# Designing a minibinder against a phage EndoVII-like endonuclease: a residue-by-residue walkthrough

The target is a possible EndoVII packaging and recombination endonuclease from Firehammervirus, and the sequence here may be just one domain of it. Phage endonucleases of this family are best known for cutting branched DNA.

Target sequence: MQDLKPRELKTYEIEELIVLNTKTAKELRDSMVESNPICPLCGSKIFNPVLDHKHSKKQENLGVQGAGLVRNVICSTCNIFLGKMENNYKRYRIQNLSDFLRNAANYLETDTTPYVYPSEAKKLKEIFPKSLYNKLIKAIHLETKKDINYIKKKIKHTKYLSQKTKDLLISYGLYS

The site is mostly helical and has two characters. One part is greasy: L132, L136, I140, L168 and L169, with F128, Y172 and L174 nearby. The other is charged, with a run of lysines (K153, K154, K156, K164) and one important acid, E143.

The binder is a 64-residue minibinder with three helices. Helix 1 and helix 2 do most of the work, and an acidic loop joins them.

Starting binder: MSRRFSSSELRRLRRIRARALRYFNSPDGDDDDVTEEERDDFIILYIMLAFVGPALRRALRRSR

Computed backbone of the complex, before any changes:
């Protein structure tokens, strides 16, 4: 099931390398966009194209598993985002960036649990509409004959309209 | 649609009304026993009274 060998990129011999200058790099970039205008990272039409390359480490020989060589043309925004990950992943104890990204893609598409995280719980509550609140206060006043400030104090916890209460009022035709 | 409340619903509303009247008539220091479910029940009762009015109030009194 799991491949135990690291995925190896093609190694180029020195004789196979094609050296670019600024002009020919721009021409290659433009040619690659013309051949395929879809960014291989985001899947959208390439935005502000950049010629992406595999960065070599200080002690790496050019061409060894693609070191220093052009990968493809991608969006400038995709290049920045990928570069941030490529430069920083070891700080987060990630051993292999490709494996992490593959796992993350699957993980983000895994179903959640029904547990509402504490800071999200306030989204279950609608702020009690002012017109409905005023009707509530008036109805309590008519039933109890207590003054308005006393009633407001007694119902100070009625700041939010719960989903259960909202649904029940809708079922009786008393709220939309 | 003039009538919307079954006999069992009216009986439940009468119990809620009795509890609500005790709560609002009690002194300030005695309101700690009201559950969140009871507070929701009070809200529903008084909103129903606000919208249906005298007819519902009369119906809630009849079962004394």
């Amino acid at each position: 099931m799991q491949d135990l060998k690291p995925r190896e990129l093609k190694t180029y011999e020195i004789e196979e390398l094609i050296v670019l200058n600024t002009k020919t790099a721009k021409e290659l970039r433009d040619s690659m966009v013309e051949s395929n205008p879809i960014c291989p990272l985001c899947g959208s039409k390439i935005f502000n194209p950049v010629l992406d390359h595999k960065h070599s480490k200080k002690q790496e020989n050019l061409g060894v598993q693609g070191a220093g060589l052009v990968r493809n043309v991608i969006c400038s925004t995709c290049n920045i985002f990928l570069g941030k990950m490529e430069n920083n992943y070891k700080r987060y104890r990630i051993q292999n960036l490709s494996d992490f990204l593959r796992n993350a893609a699957n993980y983000l598409e895994t179903d959640t649990t029904p547990y509402v995280y504490p800071s999200e719980a306030k989204k279950l509550k609608e702020i009690f509409p002012k017109s409905l609140y005023n009707k509530l206060i008036k109805a309590i006043h008519l039933e109890t004959k207590k003054d308005i400030n006393y009633i407001k104090k007694k119902i100070k916890h009625t700041k939010y309209l719960s989903q259960k209460t909202k649904d029940l009022l809708i079922s009786y035709g008393l709220y939309s | 649609m003039s009538r919307r409340f079954s006999s069992s619903e009216l009986r439940r509303l009468r119990r809620i009304r009795a509890r609500a009247l005790r709560y609002f008539n009690s002194p300030d220091g005695d309101d700690d026993d009201v559950t969140e479910e009871e507070r929701d029940d009070f809200i529903i009762l008084y909103i129903m009274l606000a919208f249906v009015g005298p007819a519902l109030r009369r119906a809630l009194r009849r079962s004394r």

Every structure here is a computer model, and every verdict on binding is computed from such models, not measured at the bench. Each mutant is compared with the parent sequence, meaning the best design so far. A mutant predicted to be better becomes the new parent; otherwise the parent stays put.

## Helix 2 against the greasy groove

So here's the deal with the E9F/I47P mutant: it is predicted to bind the target much worse. In the parent sequence, I47 sits mid-helix 2 against L132, L136 and L169, while E9 on helix 1 just grazes Y172. The model finds no reliable placement for the mutant, so there are no new contacts to read. Proline is a poor fit for the middle of a helix, which probably contributes, but E9F changes at the same time.

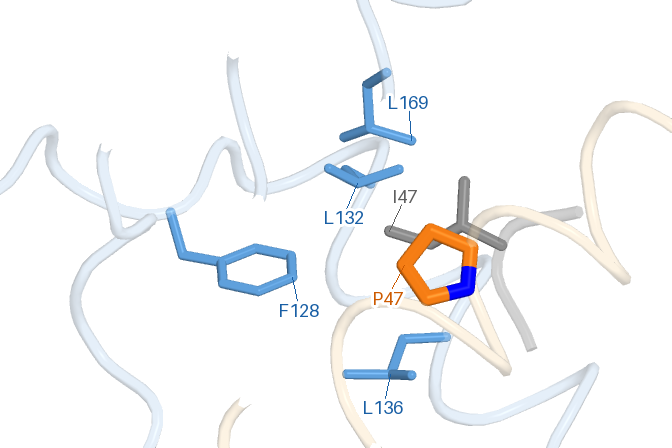
Close-up of I47P with target residues F128, L132, L136 and L169; the old side chain is gray, the new one orange and the target blue. Dashes in these pictures mark polar contacts in a single prediction; a bond that most other predictions lack is treated as absent in the text.

Swapping in F5Q/F51S is predicted to leave an equally good binder of the target. F5, in the N-terminal loop, rests on Y172, and Q5 loses that. F51, late in helix 2, covers L132, K135 and L174; the small, polar S51 only brushes K135 and L174. Meanwhile I43 picks up T165, and I47 picks up K135 and L174. Those gains may offset the losses. The parent stays.

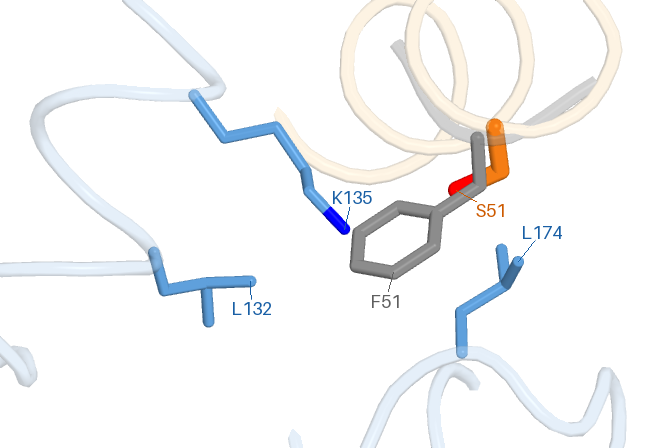
Close-up of F51S with target residues L132, K135 and L174.

Relative to the parent sequence, D28E/I43F/I44F/M48R is predicted to weaken the association with the target. F43 trades F128 for L136 and T165 while keeping T158. F44 keeps L168 but swaps T165 for K164. R48 holds Y172, now with an H-bond, and loses L174. In the loop, E28 gives up D28's salt bridge with K153. I47 also loses L132 and L136, so the bulkier phenylalanines may be disturbing their neighbours, though four changes at once leave the cause open.

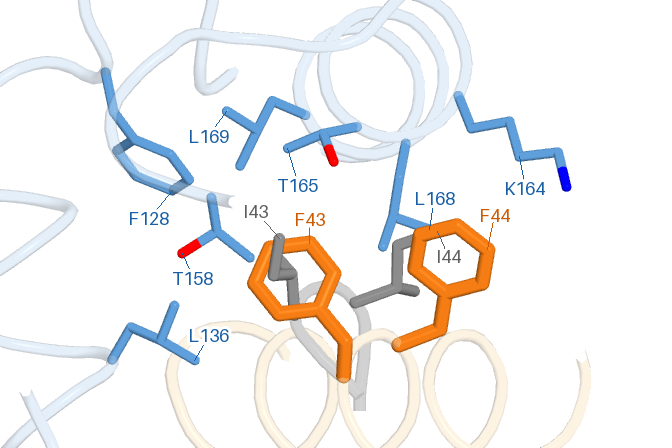
Close-up of I43F and I44F with target residues F128, L136, T158, K164, T165, L168 and L169.

## F24 and the acidic loop

R4Q/L21V/F24L/R39Q is predicted to weaken binding by a large margin. F24, near the end of helix 1, is the big contributor here: its ring covers I140, T144, K154 and I155, and its backbone H-bonds to Y150. L21 only grazes E143 and T144, R39 lies against H157, and R4 has no lasting contact. The mutant gets no trustworthy pose. Leucine is still greasy but has no aromatic ring, which may matter at 24; the other three changes could matter too.

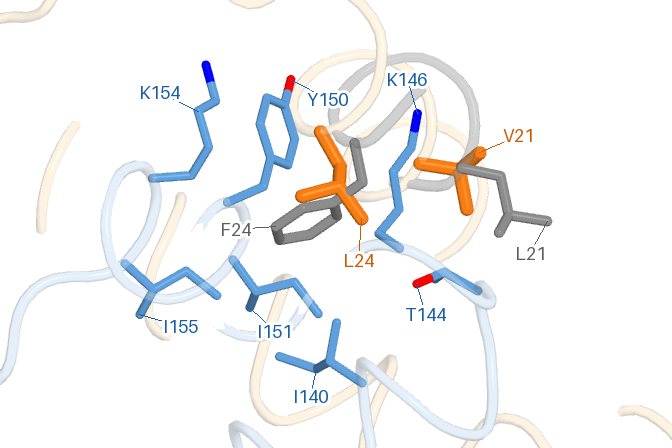
Close-up of F24L and L21V with target residues I140, T144, K146, Y150, I151, K154 and I155.

So here's the deal with the F24W/D31E/R39T/D40S mutant: it is predicted to bind the target about the same. W24 keeps all four of F24's side-chain neighbours and adds Y150 and I151, although the backbone H-bond to Y150 goes. E31 loses D31's salt bridge with K154, T39 loses H157, and S40 keeps the H-bond to T165. D28 also gains an H-bond to Y150. A large aromatic at 24 seems compatible with this greasy patch, but the parent sequence keeps its phenylalanine.

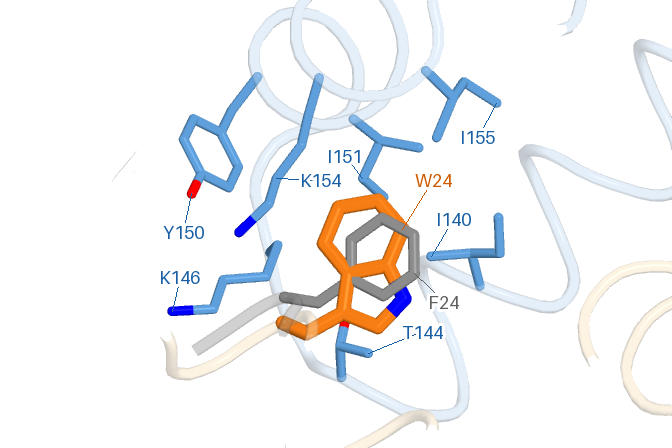
Close-up of F24W with target residues I140, T144, K146, Y150, I151, K154 and I155.

## The middle of helix 2

Swapping in D40E/I44N/M48L/L49R is predicted to leave a stronger binder of the target. E40 exchanges D40's H-bond to T165 for one to S162, and now reaches K164. N44 keeps I44's contact with T165 and L168 and adds an H-bond to T165. L48 stays on Y172 and trades L174 for L168. R49 still lies along E143, as L49 did, but adds a salt bridge.

Opposite charges at R49 and E143 offer a sensible partial explanation, though nothing isolates that change. I47 does lose L132 and L136 along the way. All four changes carry forward into the new parent sequence.

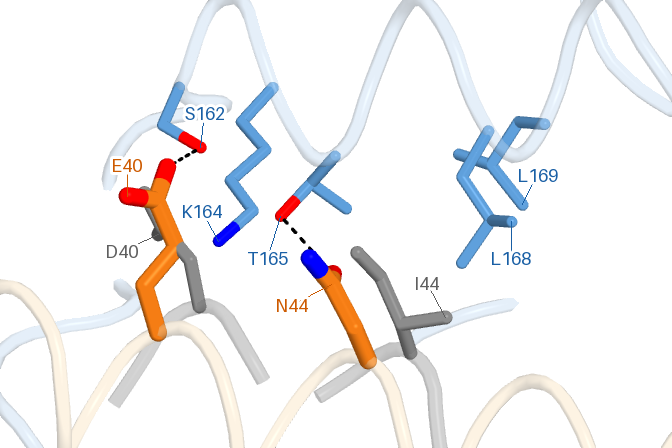
Close-up of I44N and D40E with target residues S162, K164, T165, L168 and L169.

Relative to the parent sequence, L48V/A50G is predicted to weaken the association with the target. V48 still touches L168 and Y172. G50 loses A50's contact with K135 and only grazes A139. Further off, R3 in the N-terminal loop lets go of Y172 entirely. Both new side chains are smaller, so they likely bury less surface, but the two effects can't be separated.

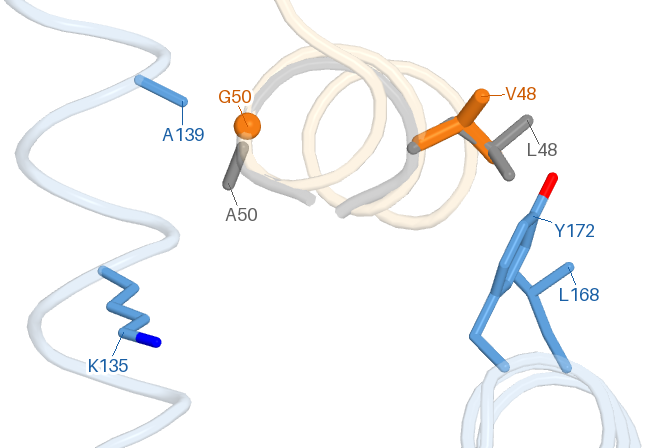
Close-up of L48V and A50G with target residues K135, A139, L168 and Y172.

## Helix 1, E143 and the loop

R17Y/D28W is predicted to weaken binding, and by a lot. R17 on helix 1 forms a salt bridge with E143. Y17 still touches E143 and H-bonds to it, but a neutral side chain can't replace the charge pairing. In the loop, D28 only skims Y150 and K154, and W28 has no lasting contact at all. Y46 also drops its H-bond to E143, and A50 drops K135. Losing the positive charge at 17 is a likely factor, with W28 as an unresolved partner.

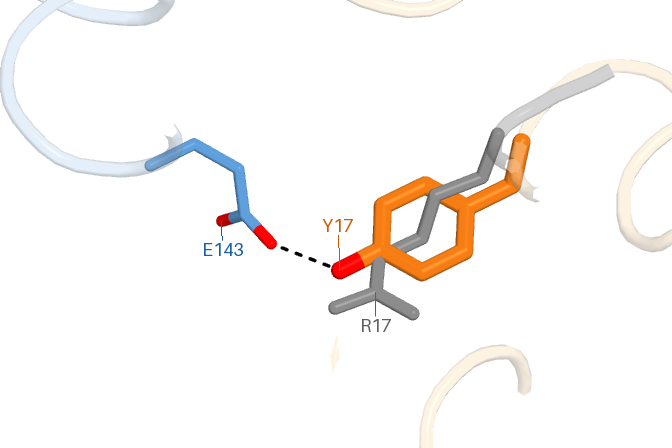
Close-up of R17Y with target residue E143.

So here's the deal with the P27D/D31P/R39A/F51W mutant: it is predicted to bind the target worse. W51 keeps the same three neighbours as F51: L132, K135 and L174. The losses are elsewhere. P31 gives up D31's salt bridge with K154 and merely grazes it, A39 no longer reaches H157, and D27 loses P27's slight contact with K154. Removing a negative charge beside a lysine plausibly hurts, but this mutant doesn't isolate it.

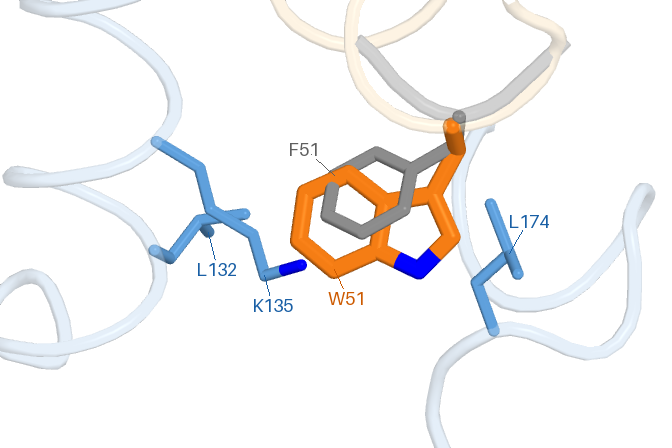
Close-up of F51W with target residues L132, K135 and L174.

Swapping in L21H/A50L is predicted to leave a weaker binder of the target. L21 rests against E143 on helix 1, and H21 loses that. L50 still sits on K135, just as A50 does, while I47 gains L132 and L168. The notable loss is indirect: R17 lets go of E143, salt bridge included. That missing charge pair is a reasonable suspect, though it isn't clear which change causes it.

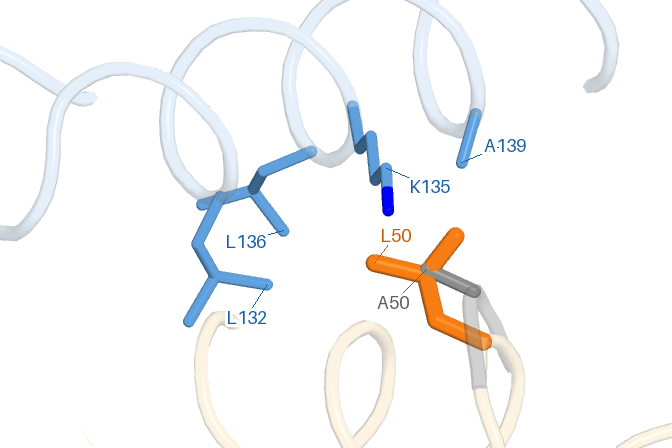
Close-up of A50L with target residues L132, K135, L136 and A139.

Relative to the parent sequence, L21V/F24Q is predicted to weaken the association with the target severely. V21 loses E143. Q24 only grazes T144 and K154, so F24's contacts with I140 and I155 go, as does its backbone H-bond to Y150. F42 moves in on I140 and I155 instead, and R19 ends up near K164, positive beside positive. A polar side chain looks like a poor replacement for F24's ring on this greasy patch, with the caveat that L21V is along for the ride.

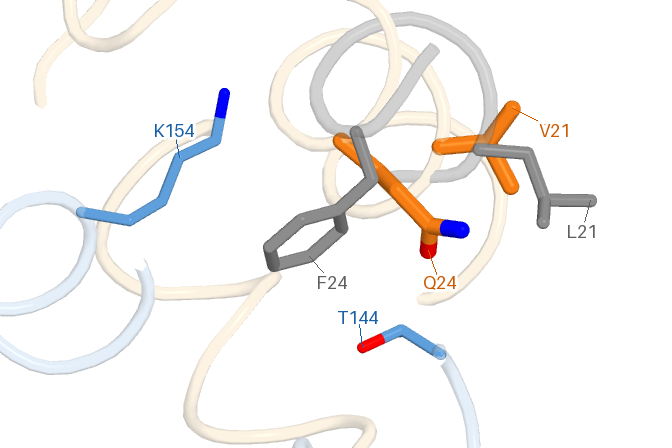
Close-up of L21V and F24Q with target residues T144 and K154, showing the old binder laid onto the new pose.

## Position 47 and its neighbours

R3K/R39Y/E40D/I47F is predicted to weaken binding. That's awkward to explain, because several contacts improve. F47 keeps I47's F128 and L169 and adds L132, L136 and T165. Y39 keeps H157, adds I155 and K156, and its side chain H-bonds to the backbone of K156 and H157.

On the debit side, K3 loses R3's H-bond to Y172 and only grazes it, D40 keeps S162 but loses K164, F24 loses T144, and A50 loses K135. The contacts don't settle which of these matters most.

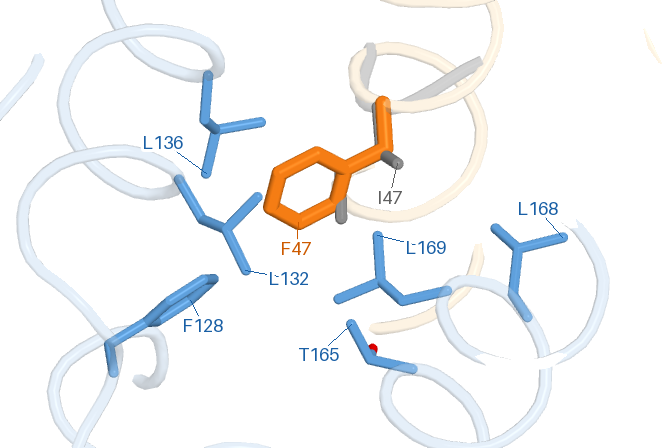
Close-up of I47F with target residues F128, L132, L136, T165, L168 and L169.

So here's the deal with the I47E/R49Y mutant: it is predicted to bind the target far worse. In the parent, I47 sits on F128 and L169, and R49 pairs with E143. No dependable pose comes out of the model, so the new contacts are unknown. The chemistry is suggestive all the same: E47 would bring a charge to a greasy spot, while Y49 removes the positive charge facing E143. Either could be to blame.

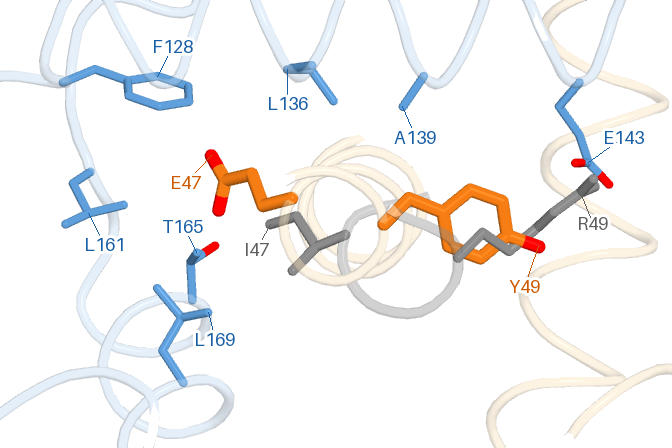
Close-up of I47E and R49Y with target residues F128, L136, A139, E143, L161, T165 and L169.

Swapping in F24Q/S26Y is predicted to leave a much weaker binder of the target. F24 is again the greasy contact with I140, T144, K154 and I155, and S26, at the start of the loop, H-bonds through its backbone to Y150 and K154. The model can't place this mutant with confidence. Losing the aromatic ring at 24 is a plausible cause, but the large Y26 may contribute as well.

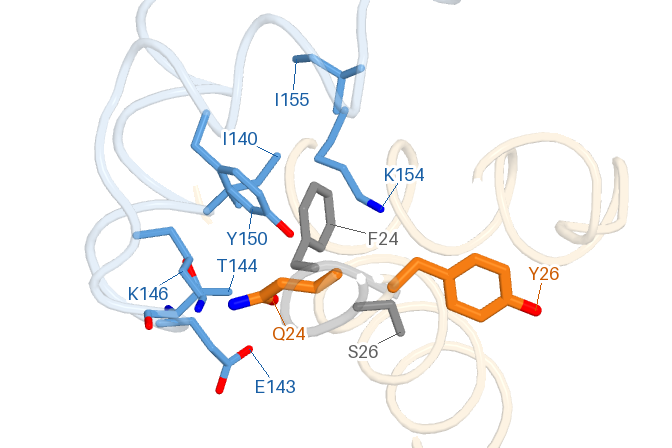
Close-up of F24Q and S26Y with target residues I140, E143, T144, K146, Y150, K154 and I155, showing the mutant laid onto the earlier design's pose.

Relative to the parent sequence, I43S/A50D is predicted to weaken the association with the target by a wide margin. I43 on helix 2 touches L136, I155 and T158; the small, polar S43 keeps only L136. D50 just grazes K135 and A139, although an acid near a lysine might look attractive on paper. R17 also loses part of its contact with E143. The lost greasy contact at 43 is the clearest clue, not proof.

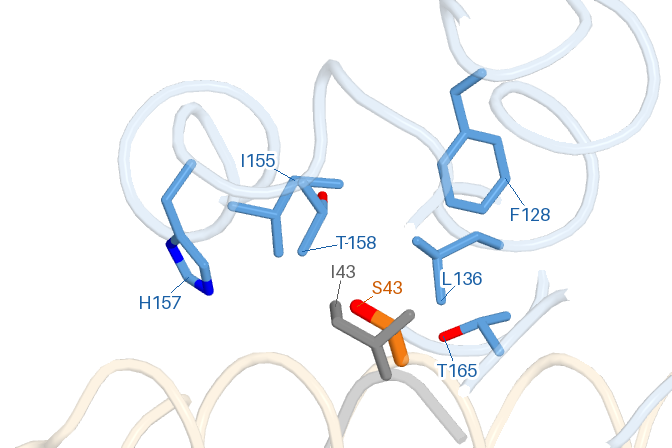
Close-up of I43S with target residues F128, L136, I155, H157, T158 and T165.

I47T/R61M is predicted to weaken binding. T47 keeps L169 but loses F128. R61, on helix 3, only skims E143, and M61 doesn't reach it. F5 gains Y172, while M1 and V52 lose it. Threonine is smaller and more polar than isoleucine, which probably suits this groove less well, though R61M also removes a positive charge near E143.

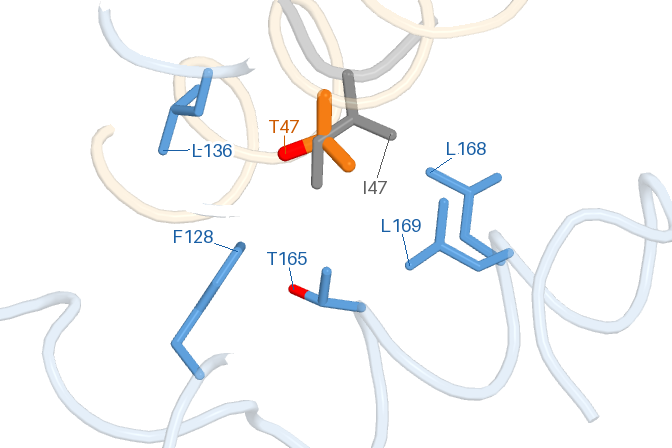
Close-up of I47T with target residues F128, L136, T165, L168 and L169.

So here's the deal with the G29A/I47L mutant: it is predicted to bind the target better. L47 stays greasy, keeps L169 and trades F128 for L136. In the loop, G29 has no lasting contact, whereas A29 H-bonds through its backbone to K154.

The loop's other contacts reshuffle: D30 gains a salt bridge with K156, and D31 gives up its own with K154 but reaches I155. D41 loses its salt bridge with K164. A better fit at 47 and a better-placed loop are both possible reasons, and nothing separates them. Both changes are carried forward.

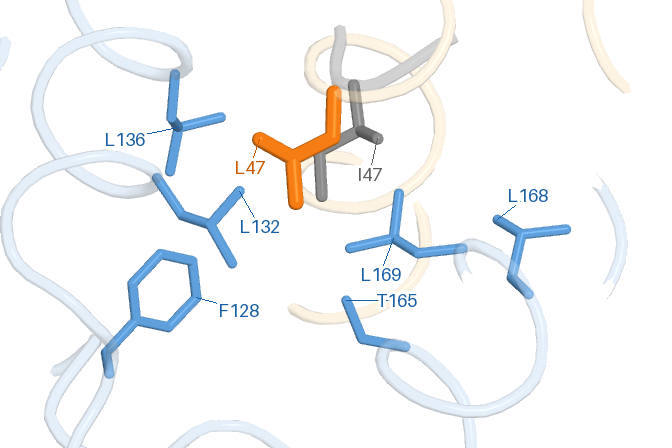
Close-up of I47L with target residues F128, L132, L136, T165, L168 and L169.

## The final design

That last mutant is the overall best. It differs from the starting binder by G29A, D40E, I44N, I47L, M48L and L49R, and is predicted to bind far better than the start.

Final binder: MSRRFSSSELRRLRRIRARALRYFNSPDADDDDVTEEEREDFINLYLLRAFVGPALRRALRRSR

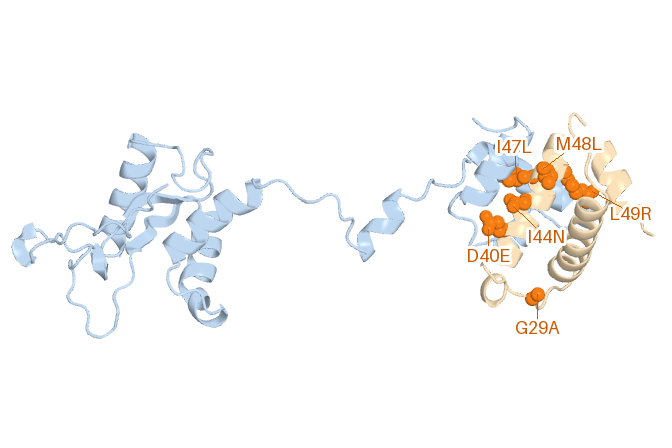
The whole final complex, with the target pale blue, the binder pale orange and the side chains that differ from the start shown as orange spheres.

## What this target wants from a binder

The predictions favor greasy side chains along helix 2, facing L136, L168 and L169. At 47, leucine appears in the best design, while proline, glutamate, threonine and even phenylalanine all appear in weaker mutants. At 43, isoleucine holds up better than the mutants carrying serine or phenylalanine, and at 48 leucine is the choice carried forward. Position 50 seems happiest as alanine: glycine, leucine and aspartate all come with losses.

On helix 1, position 24 wants a large aromatic. Phenylalanine stays, tryptophan comes out even, and the mutants with leucine or glutamine fall far behind. E143 calls for positive charge, supplied by R17 and R49, and tyrosine at either place comes with a large predicted loss.

The lysines favor an acidic loop and E40, while N44 suits T165. Single acids look adjustable, since D31E sits in a mutant that breaks even. F51 looks tolerant too, as F51S appears in another.

What to avoid, then, is polarity or charge at 24, 43 and 47, and loss of the arginines facing E143. Keep some doubt, because every mutant combines changes and no position is ever tested alone.